Biochemist: The target is an ABC transporter ATP-binding protein from Actinomycetes: MPGKEPDRSKEPDRSKERIVSLAAPPPVLSARGQRKEYGTGEGLVRAVDGVDLDVGAGETVAITGPSGCGKSTLLHLLGGLDRPSGGEVRLNGRRIDDLGEKALARVRRTEVAYVFQSFHLLEELTAVENVELPALLAGRSPRSARRRALDLLDRLGLAGRARHLPSALSGGQRQRVAVARALSNEPLAVLADEPTGNLDSAATADVLRLFAELRDAGQTLVIVTHDPRVAAAADRAFSMRDGVLAGESGPAGPACGRLAGAEG

The starting binder is a nanobody: EVQLVESGGGVVQPGGSLRLSCAASGFTFSRAIMYWYRQAAGIERELIASISRDGGTNYVDSVKGRFTISRDNSENTMYLQMNSLRAEDTGLYYCAAVLVEGYLSAFYWGQGTLVTVSS

Folding the sequences together gives this model.
Amino acid sequence: MPGKEPDRSKEPDRSKERIVSLAAPPPVLSARGQRKEYGTGEGLVRAVDGVDLDVGAGETVAITGPSGCGKSTLLHLLGGLDRPSGGEVRLNGRRIDDLGEKALARVRRTEVAYVFQSFHLLEELTAVENVELPALLAGRSPRSARRRALDLLDRLGLAGRARHLPSALSGGQRQRVAVARALSNEPLAVLADEPTGNLDSAATADVLRLFAELRDAGQTLVIVTHDPRVAAAADRAFSMRDGVLAGESGPAGPACGRLAGAEG
Amino acid sequence: EVQLVESGGGVVQPGGSLRLSCAASGFTFSRAIMYWYRQAAGIERELIASISRDGGTNYVDSVKGRFTISRDNSENTMYLQMNSLRAEDTGLYYCAAVLVEGYLSAFYWGQGTLVTVSS
């Protein structure tokens, strides 16, 4: 009968396995030559104008910059919410910018998740109903989806609020529900667009602690923000200006220039 | 305007059958994931069955083998065939629709249809 885990007291020498595993894993997200243009002729706007970016497994990357600099547009390209005018995006090595809509919808359903400034909770659904919905949409059973959602809410300190509608939750509690929802299908990456922008200082600190816990648990995060506290908490931070990355902090950005204001 | 209108509820004896219908309008029905929920008096509503855009189904354990969800995209209608009904199946039955655009969802409820299982 196959099936039982073997006794490991007599395992062979693993030095060959260490050698075979030389290279770092590929980036979870990779963007090359990302461009997004609106309009034509003299009215042409290049919201993203040639961006290269790699985000590693378990890494938290922040993208900062002034309002209108292109950071939300870039985040939407990385998650397949919008298509680039040029360049490519890869998720775990797989190119996604050129997928048909059916295949891209599958990526958005399970492989990437968003956290939005405005939460986008469904007001007709309780916290646990909001959190379980992505699993239901991915075809998981009601029992499995509910169990996952309750576990996520418990880990986020919201077990006692599972049956509350969003209208009975503070802004910080709503954002924690939105984060739990984003984690429902165990995505490769969570993309957060100004996730603390509607929160007071105490709630912001709480959400930043949550992101640190997710990072420590191995979750890949990309956060667009103007808040220096968020940027300071990231593994790498990039400043963005006029549709390009103007700088980077941290060890490994192959294509980007000098960092401005970033901490790593 | 999105509307979901349930019908087919009524009074039935234990062991009996009912067929519920949910007529939908105001959205592209074939693009929605459809659900049946029920709510008994004094308890929170529960999801009992779902049917995906492509016809895949899921059920909660308490109704598996007794209830069958189906959809007819040409008639914009979802159904719930309920067999071997029990007293604990008594409650208000709602259909629901979920529409997904990008990373956002919209969720719509019907008004509900009452099912009473009593001797």
């Amino acid at each position: 009968m196959p099936g039982k885990e073997p006794d490991r007291s007599k395992e062979p020498d693993r030095s060959k396995e260490r050698i075979v595993s030389l290279a770092a894993p590929p980036p979870v997200l990779s963007a090359r030559g990302q461009r997004k243009e609106y309009g034509t002729g003299e009215g042409l706007v290049r919201a993203v104008d040639g961006v290269d970016l790699d985000v590693g497994a378990g890494e938290t990357v922040a993208i900062t910059g002034p309002s209108g600099c292109g950071k939300s547009t870039l985040l939407h390209l990385l998650g397949g919410l919008d298509r680039p005018s040029g360049g490519e995006v890869r998720l775990n090595g797989r190119r996604i910018d050129d997928l048909g809509e059916k295949a891209l919808a599958r990526v958005r359903r399970t492989e990437v998740a968003y956290v939005f400034q405005s939460f986008h909770l469904l007001e007709e659904l309780t916290a646990v109903e909001n959190v379980e919905l992505p699993a239901l949409l991915a075809g998981r059973s009601p029992r499995s989806a509910r169990r996952r959602a309750l576990d996520l809410l418990d880990r986020l300190g919201l077990a006692g609020r599972a049956r509350h509608l969003p209208s009975a939750l503070s802004g910080g509690q709503r954002q924690r529900v939105a984060v739990a929802r984003a984690l429902s299908n165990e995505p490769l990456a969570v993309l957060a667009d100004e996730p603390t922008g509607n929160l007071d200082s105490a709630a912001t600190a709480d959400v930043l602690r949550l992101f640190a816990e997710l990072r420590d648990a191995g979750q890949t995060l990309v956060i667009v923000t103007h808040d220096p506290r968020v940027a300071a908490a990231a593994d790498r931070a990039f400043s963005m200006r006029d549709g390009v990355l103007a700088g980077e902090s941290g060890p490994a950005g192959p294509a980007c220039g000098r960092l401005a204001g970033a901490e790593g | 305007e999105v509307q979901l209108v349930e019908s087919g509820g009524g009074v039935v004896q234990p062991g009996g059958s009912l067929r519920l219908s949910c007529a939908a309008s105001g959205f592209t029905f074939s693009r929605a994931i459809m659900y049946w929920y029920r709510q008994a008096a004094g308890i929170e509503r529960e999801l009992i069955a779902s049917i995906s855009r492509d016809g895949g189904t899921n059920y909660v354990d308490s109704v598996k083998g007794r209830f069958t969800i189906s959809r007819d995209n040409s008639e914009n209608t979802m159904y719930l065939q309920m067999n071997s009904l029990r007293a604990e199946d008594t409650g208000l039955y709602y259909c629901a629709a979920v529409l997904v655009e990008g990373y956002l969802s919209a969720f719509y409820w019907g008004q509900g249809t009452l099912v009473t299982v009593s001797s």

Where do they meet?

Structural biologist: Numbering each chain sequentially, the binder's CDR3 lies across a largely hydrophobic surface that includes target Leu81, Phe116, Leu122, Leu125 and Leu137, while its framework adds packing and salt bridges. All structures and binding changes here are computed predictions, not measurements.

Biochemist: Call the best design so far the parent. The first step is Phe107Tyr, where the binder's ring rests against target Leu122 and Leu125. What happens?

Structural biologist: It is strongly disfavored by the calculation, and no reliable pose emerges. The added hydroxyl may be costly to bury among leucines.

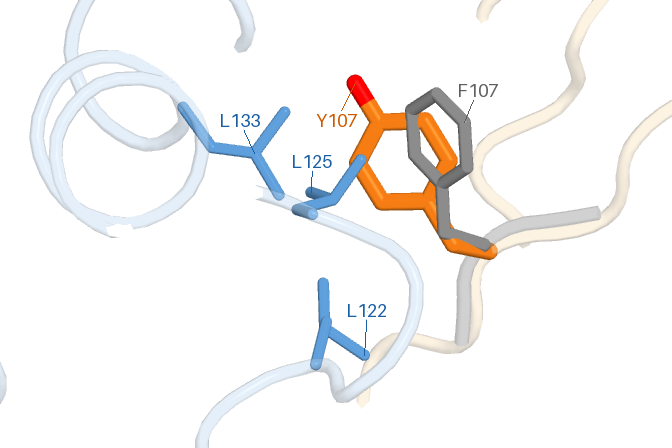
Phe107Tyr overlaid on the parent's pose, with the old side chain gray, the new one orange, and target Leu122, Leu125 and Leu133 blue. The close-ups each come from a single predicted structure, whose polar contacts are dashed; some don't hold up in repeat predictions, and the text doesn't count them.

Biochemist: What about Ile33Val + Tyr103Phe? Ile33 in CDR1 touches target Leu137. Tyr103 in CDR3 sits among target Gly79, Leu81, Arg108, Val112, Ala113, Tyr114 and Phe116, hydrogen-bonding to the Gly79 backbone.

Structural biologist: The pair is predicted to stabilize the complex and becomes the parent. Val33 still touches target Leu137, and Phe103 fills the same pocket without the hydrogen bond. These contacts don't explain the gain.

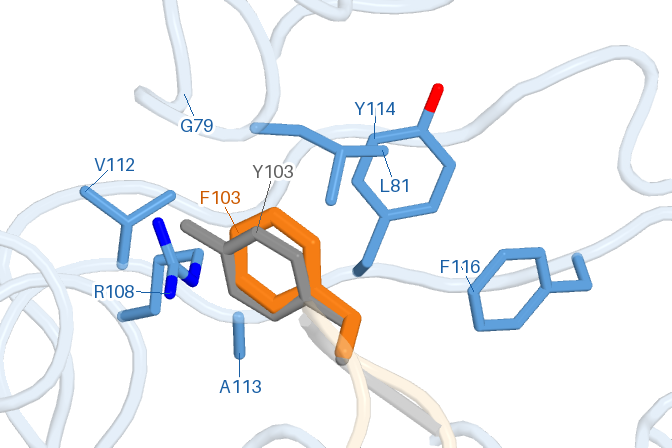
Tyr103Phe among target Gly79, Leu81, Arg108, Tyr114 and Phe116.

Biochemist: Next is Gly102Glu + Leu104Trp + Phe107Leu, all in CDR3. The glycine grazes target Leu81 and Arg108, the leucine meets target Phe116 and His120, and the phenylalanine covers target Leu122 and Leu125.

Structural biologist: The calculation heavily disfavors it, leaving the pose uncertain. Crowding at 102 or 104, or losing the ring at 107, could be responsible.

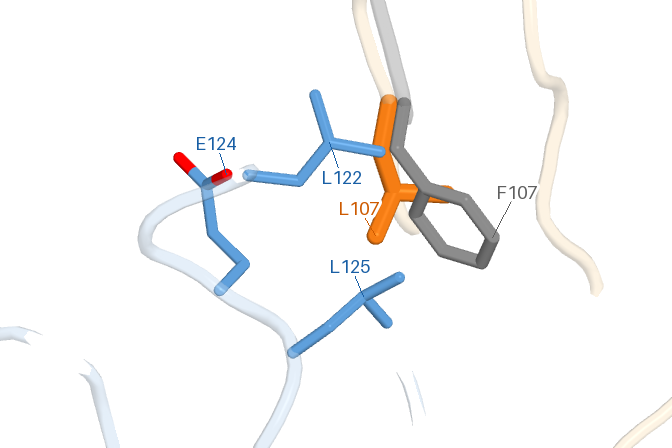
Phe107Leu beside target Leu122, Glu124 and Leu125.

Biochemist: And Leu104Pro alone, at that contact with target Phe116 and His120?

Structural biologist: It is predicted to destabilize the complex greatly, with no dependable pose. Proline restricts the backbone and lacks an amide hydrogen, so it may distort CDR3.

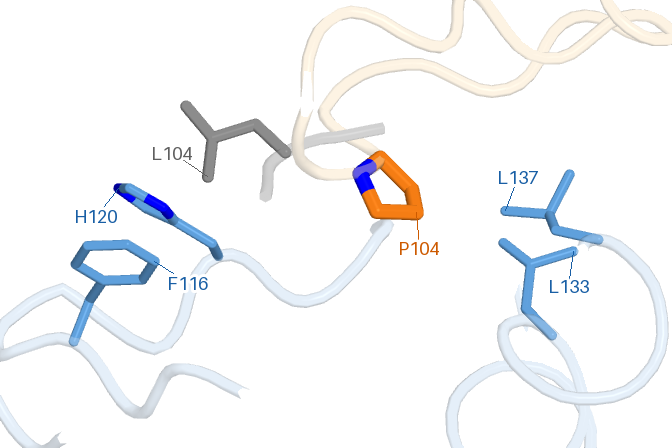
Leu104Pro near target Phe116 and His120.

Biochemist: How does Asp54Gln + Phe103Asn fare? Asp54 in CDR2 only brushes target Lys102, while the binder's Phe103 occupies the pocket lined by target Leu81 and Phe116.

Structural biologist: It is sharply disfavored, and the calculation cannot place the binder with confidence. I suspect the loss of the pocket's ring, though this step doesn't isolate it.

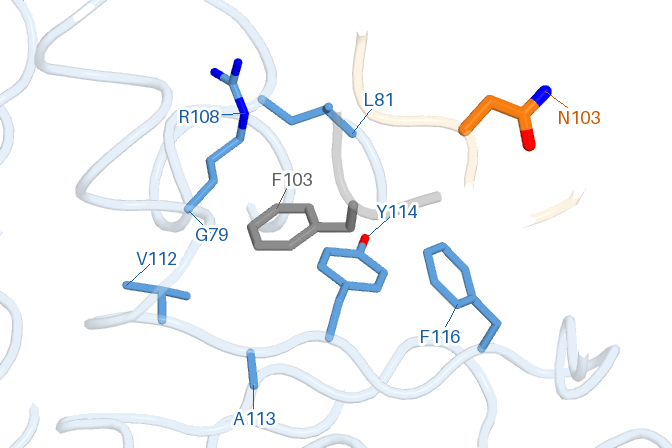
Phe103Asn overlaid on the parent's pose, among target Leu81, Arg108, Tyr114 and Phe116.

Biochemist: Then comes Ser105Met. This CDR3 serine hardly reaches target Leu122, Leu133 and Leu137.

Structural biologist: The calculation favors it, and it is carried forward. Met105 lies against target Leu133, Leu137 and Arg181, all in helices. Its long, flexible, nonpolar side chain probably fills space that serine leaves empty.

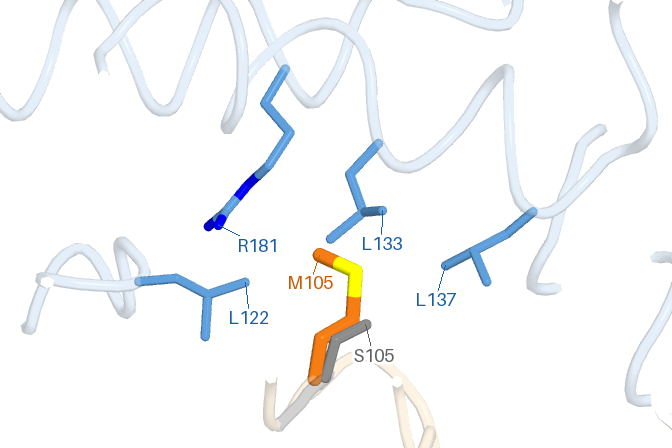
Ser105Met with target Leu122, Leu133, Leu137 and Arg181.

Biochemist: What of Asn58His + Phe103Met + Leu104Trp? Asn58 in CDR2 hydrogen-bonds to the backbone of target Gly139, the phenylalanine fills its pocket, and the leucine touches target Phe116 and His120.

Structural biologist: Together they are predicted to destabilize the complex severely. Without a trustworthy pose, I can't say which of these contacts suffers.

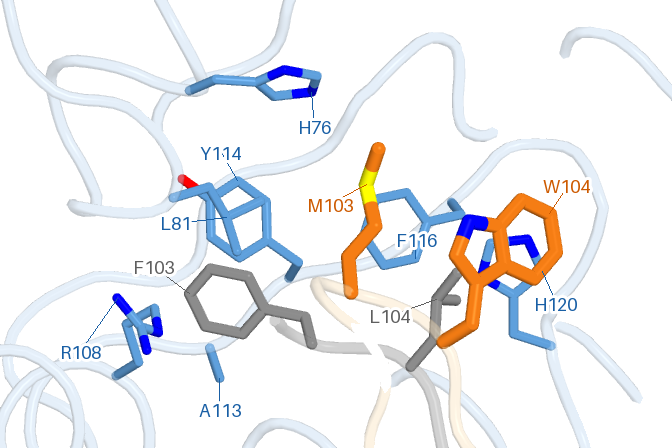
Phe103Met + Leu104Trp near target Leu81, Tyr114, Phe116 and His120.

Biochemist: Take Gly102Phe + Ala106Ser + Phe107Tyr. The glycine skims target Leu81 and Arg108, the alanine skims target Leu122, and the phenylalanine sits on target Leu122 and Leu125.

Structural biologist: This is strongly disfavored by the calculation, with the pose unresolved. New hydroxyls beside a hydrophobic patch may hurt, as may bulk in place of a flexible glycine.

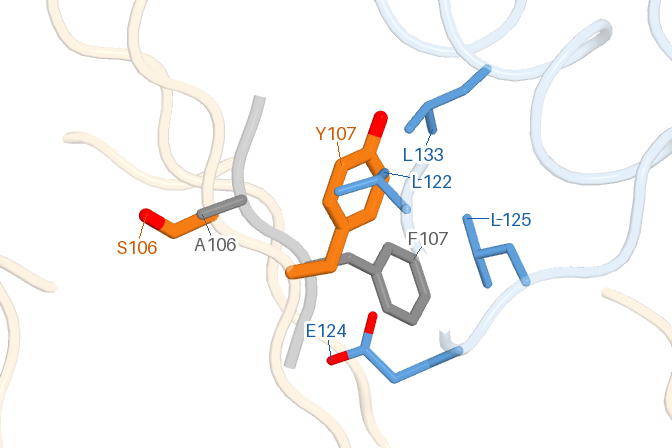
Ala106Ser + Phe107Tyr overlaid on the parent's pose, beside target Leu122, Glu124, Leu125 and Leu133.

Biochemist: And Phe107Tyr alone, against the same target leucines, now that the parent has Met105?

Structural biologist: Again a large destabilization is predicted, and no clear pose forms. With the same result in two backgrounds, this patch seems to have no place for the hydroxyl.

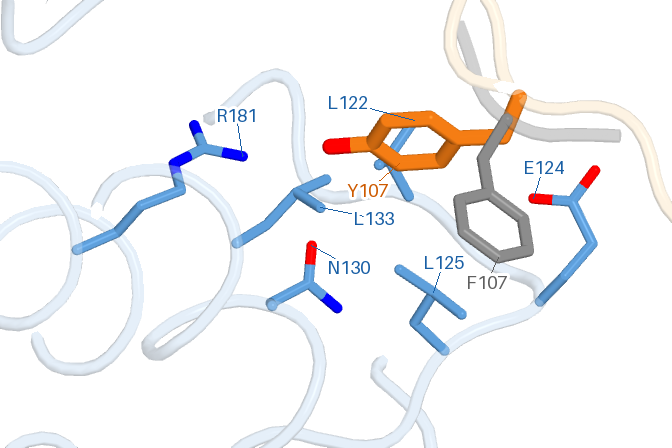
Phe107Tyr overlaid on the parent's pose, near target Leu122, Leu125, Leu133 and Arg181.

Biochemist: How about Phe103Val + Leu104Val, replacing the pocket ring and its neighbor on target Phe116 and His120?

Structural biologist: The calculation disfavors it by a wide margin. Val103 retains only target Leu81, Tyr114 and Phe116, and Val104 makes no lasting contact. The binder's Met105 loses target Leu137, although its Asn58 gains target Ser141. The short, branched valines probably fit this stretch poorly.

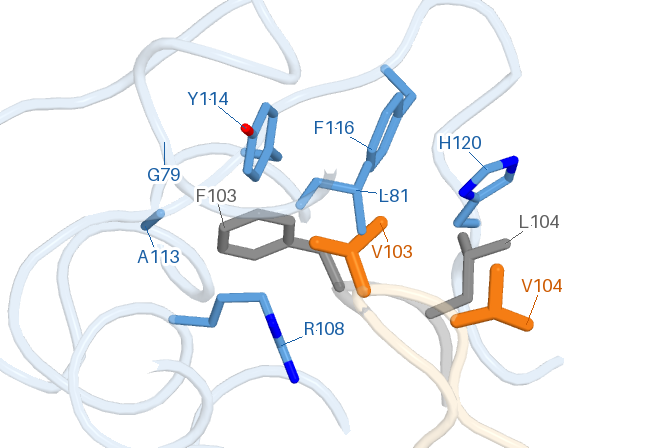
Phe103Val + Leu104Val among target Leu81, Tyr114, Phe116 and His120.

Biochemist: What does Phe103Met do by itself? The ring touches target Leu81, Arg108, Val112, Ala113, Tyr114 and Phe116.

Structural biologist: It is predicted to destabilize the complex greatly. Methionine keeps only target Leu81. The binder's Val100 and Met105 also lose target Leu137, and its Leu104 loses target Phe116. Hydrophobicity alone seems insufficient, and a flat ring may help seat the whole loop.

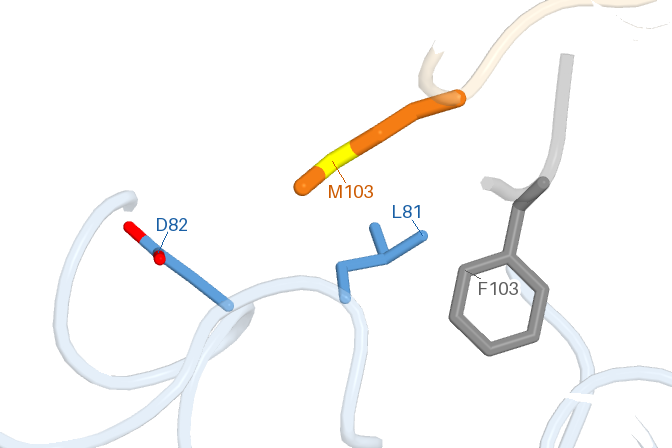
Phe103Met near target Leu81 and Asp82, with the parent overlaid on the new pose.

Biochemist: Next is Tyr35Phe + Phe103Tyr + Leu104Asn. Tyr35 in CDR1 touches target Leu136, the phenylalanine is in its pocket, and the leucine lies on target Phe116 and His120.

Structural biologist: This set is favored by the calculation and becomes the parent. Phe35 contacts target Leu133 as well as Leu136. Tyr103 regains the hydrogen bond to target Gly79, and Asn104 makes one to target His120, though the binder's Val100 loses target Leu137. The new bonds and packing plausibly outweigh that loss, but no single change can take the credit.

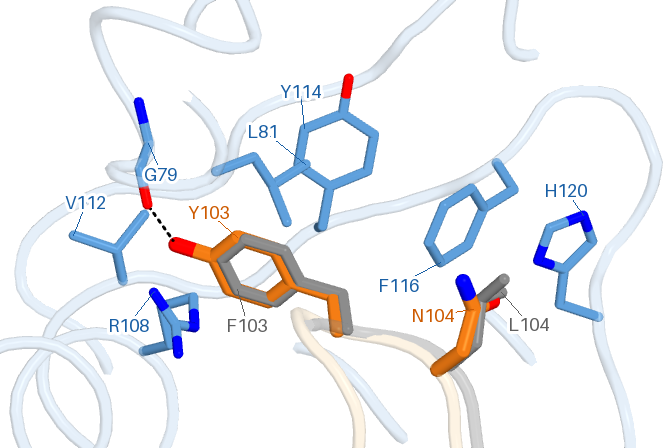
Phe103Tyr + Leu104Asn with target Gly79, Leu81, Phe116 and His120.

Biochemist: And Phe35Asn + Tyr59Asn + Gly102Phe? The phenylalanine rests on target Leu133 and Leu136. Tyr59 in CDR2 just reaches target Pro142, as the glycine does target Leu81 and Arg108.

Structural biologist: The calculation heavily disfavors them and gives no reliable pose. A small polar residue at 35 probably suits those leucines poorly, but the other changes may contribute.

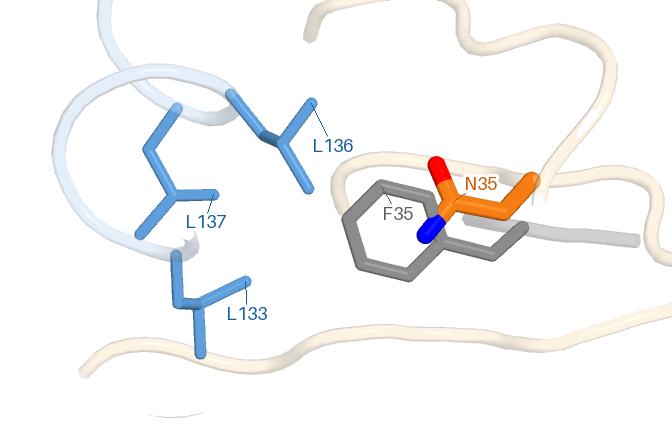
Phe35Asn beside target Leu133, Leu136 and Leu137.

Biochemist: What about Val33Leu + Tyr103Lys + Phe107Leu? The valine touches target Leu137, the tyrosine fills the pocket and bonds to target Gly79, and the phenylalanine covers target Leu122 and Leu125.

Structural biologist: The complex is predicted to be much less stable. Both new leucines keep those contacts, but Lys103 touches only target Leu81, Phe116 and His120. In the binder, Asn104 loses its hydrogen bond, Met105 trades target Arg181 for Leu122, Trp109 loses target Glu124, and Arg53 approaches the like-charged target Arg109. Losing the ring at 103 may shift the binder, though the changes aren't separated.

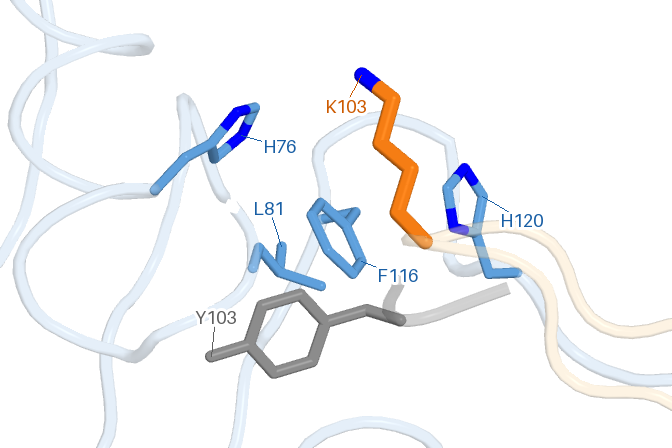
Tyr103Lys near target His76, Leu81, Phe116 and His120, with the parent overlaid on the new pose.

Biochemist: And Tyr103Asn alone, in that pocket beside target Gly79?

Structural biologist: It is disfavored by the calculation. Asn103 keeps only target Leu81 and Phe116. The binder's Asn104 loses its bond to target His120, and its Met105 again swaps target Arg181 for Leu122. Asparagine is probably too small to fill the pocket.

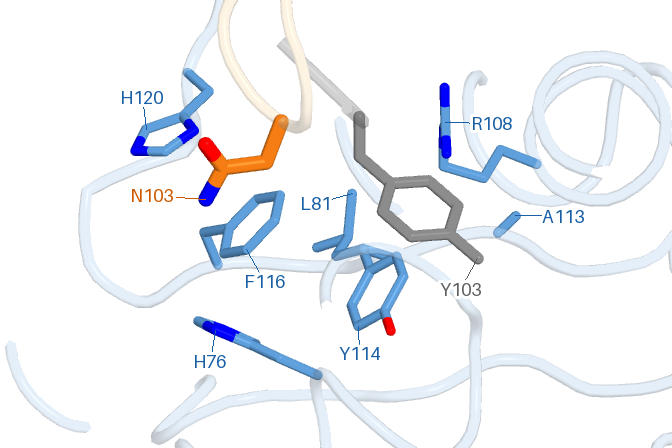
Tyr103Asn among target Leu81, Arg108, Tyr114, Phe116 and His120.

Biochemist: Which design comes out best overall?

Structural biologist: The one carrying Ile33Val + Tyr35Phe + Leu104Asn + Ser105Met, with tyrosine back at 103. The calculation strongly favors it over the start and models its interface confidently. Its sequence is: EVQLVESGGGVVQPGGSLRLSCAASGFTFSRAVMFWYRQAAGIERELIASISRDGGTNYVDSVKGRFTISRDNSENTMYLQMNSLRAEDTGLYYCAAVLVEGYNMAFYWGQGTLVTVSS

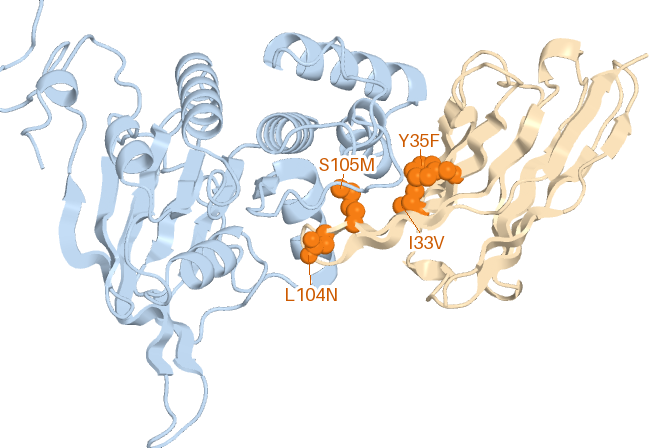
The final complex, with the target pale blue, the binder pale orange, and side chains that differ from the start as orange spheres.

Biochemist: So what does this target want from a binder?

Structural biologist: The predictions favor an aromatic ring at binder position 103, either phenylalanine or tyrosine, whose hydroxyl can bond to target Gly79. They favor phenylalanine at 107, on target Leu122 and Leu125, and methionine at 105, reaching target Leu133, Leu137 and Arg181. Nonpolar Val33 and Phe35 on the target's helical leucines, and Asn104 bonding to target His120, are supported only in combination with other changes.

Around this core, the binder's Glu44, Arg45 and Asp61 form modelled salt bridges with target Arg163, Glu129 and Arg143, respectively. Its Leu47, Val98 and Trp109 add packing, and its Asn58 bonds to target Gly139.

The predictions argue against nonaromatic residues at 103, proline at 104 and tyrosine at 107. Larger residues at 102 and tryptophan at 104 also look risky, though they appear only alongside other changes.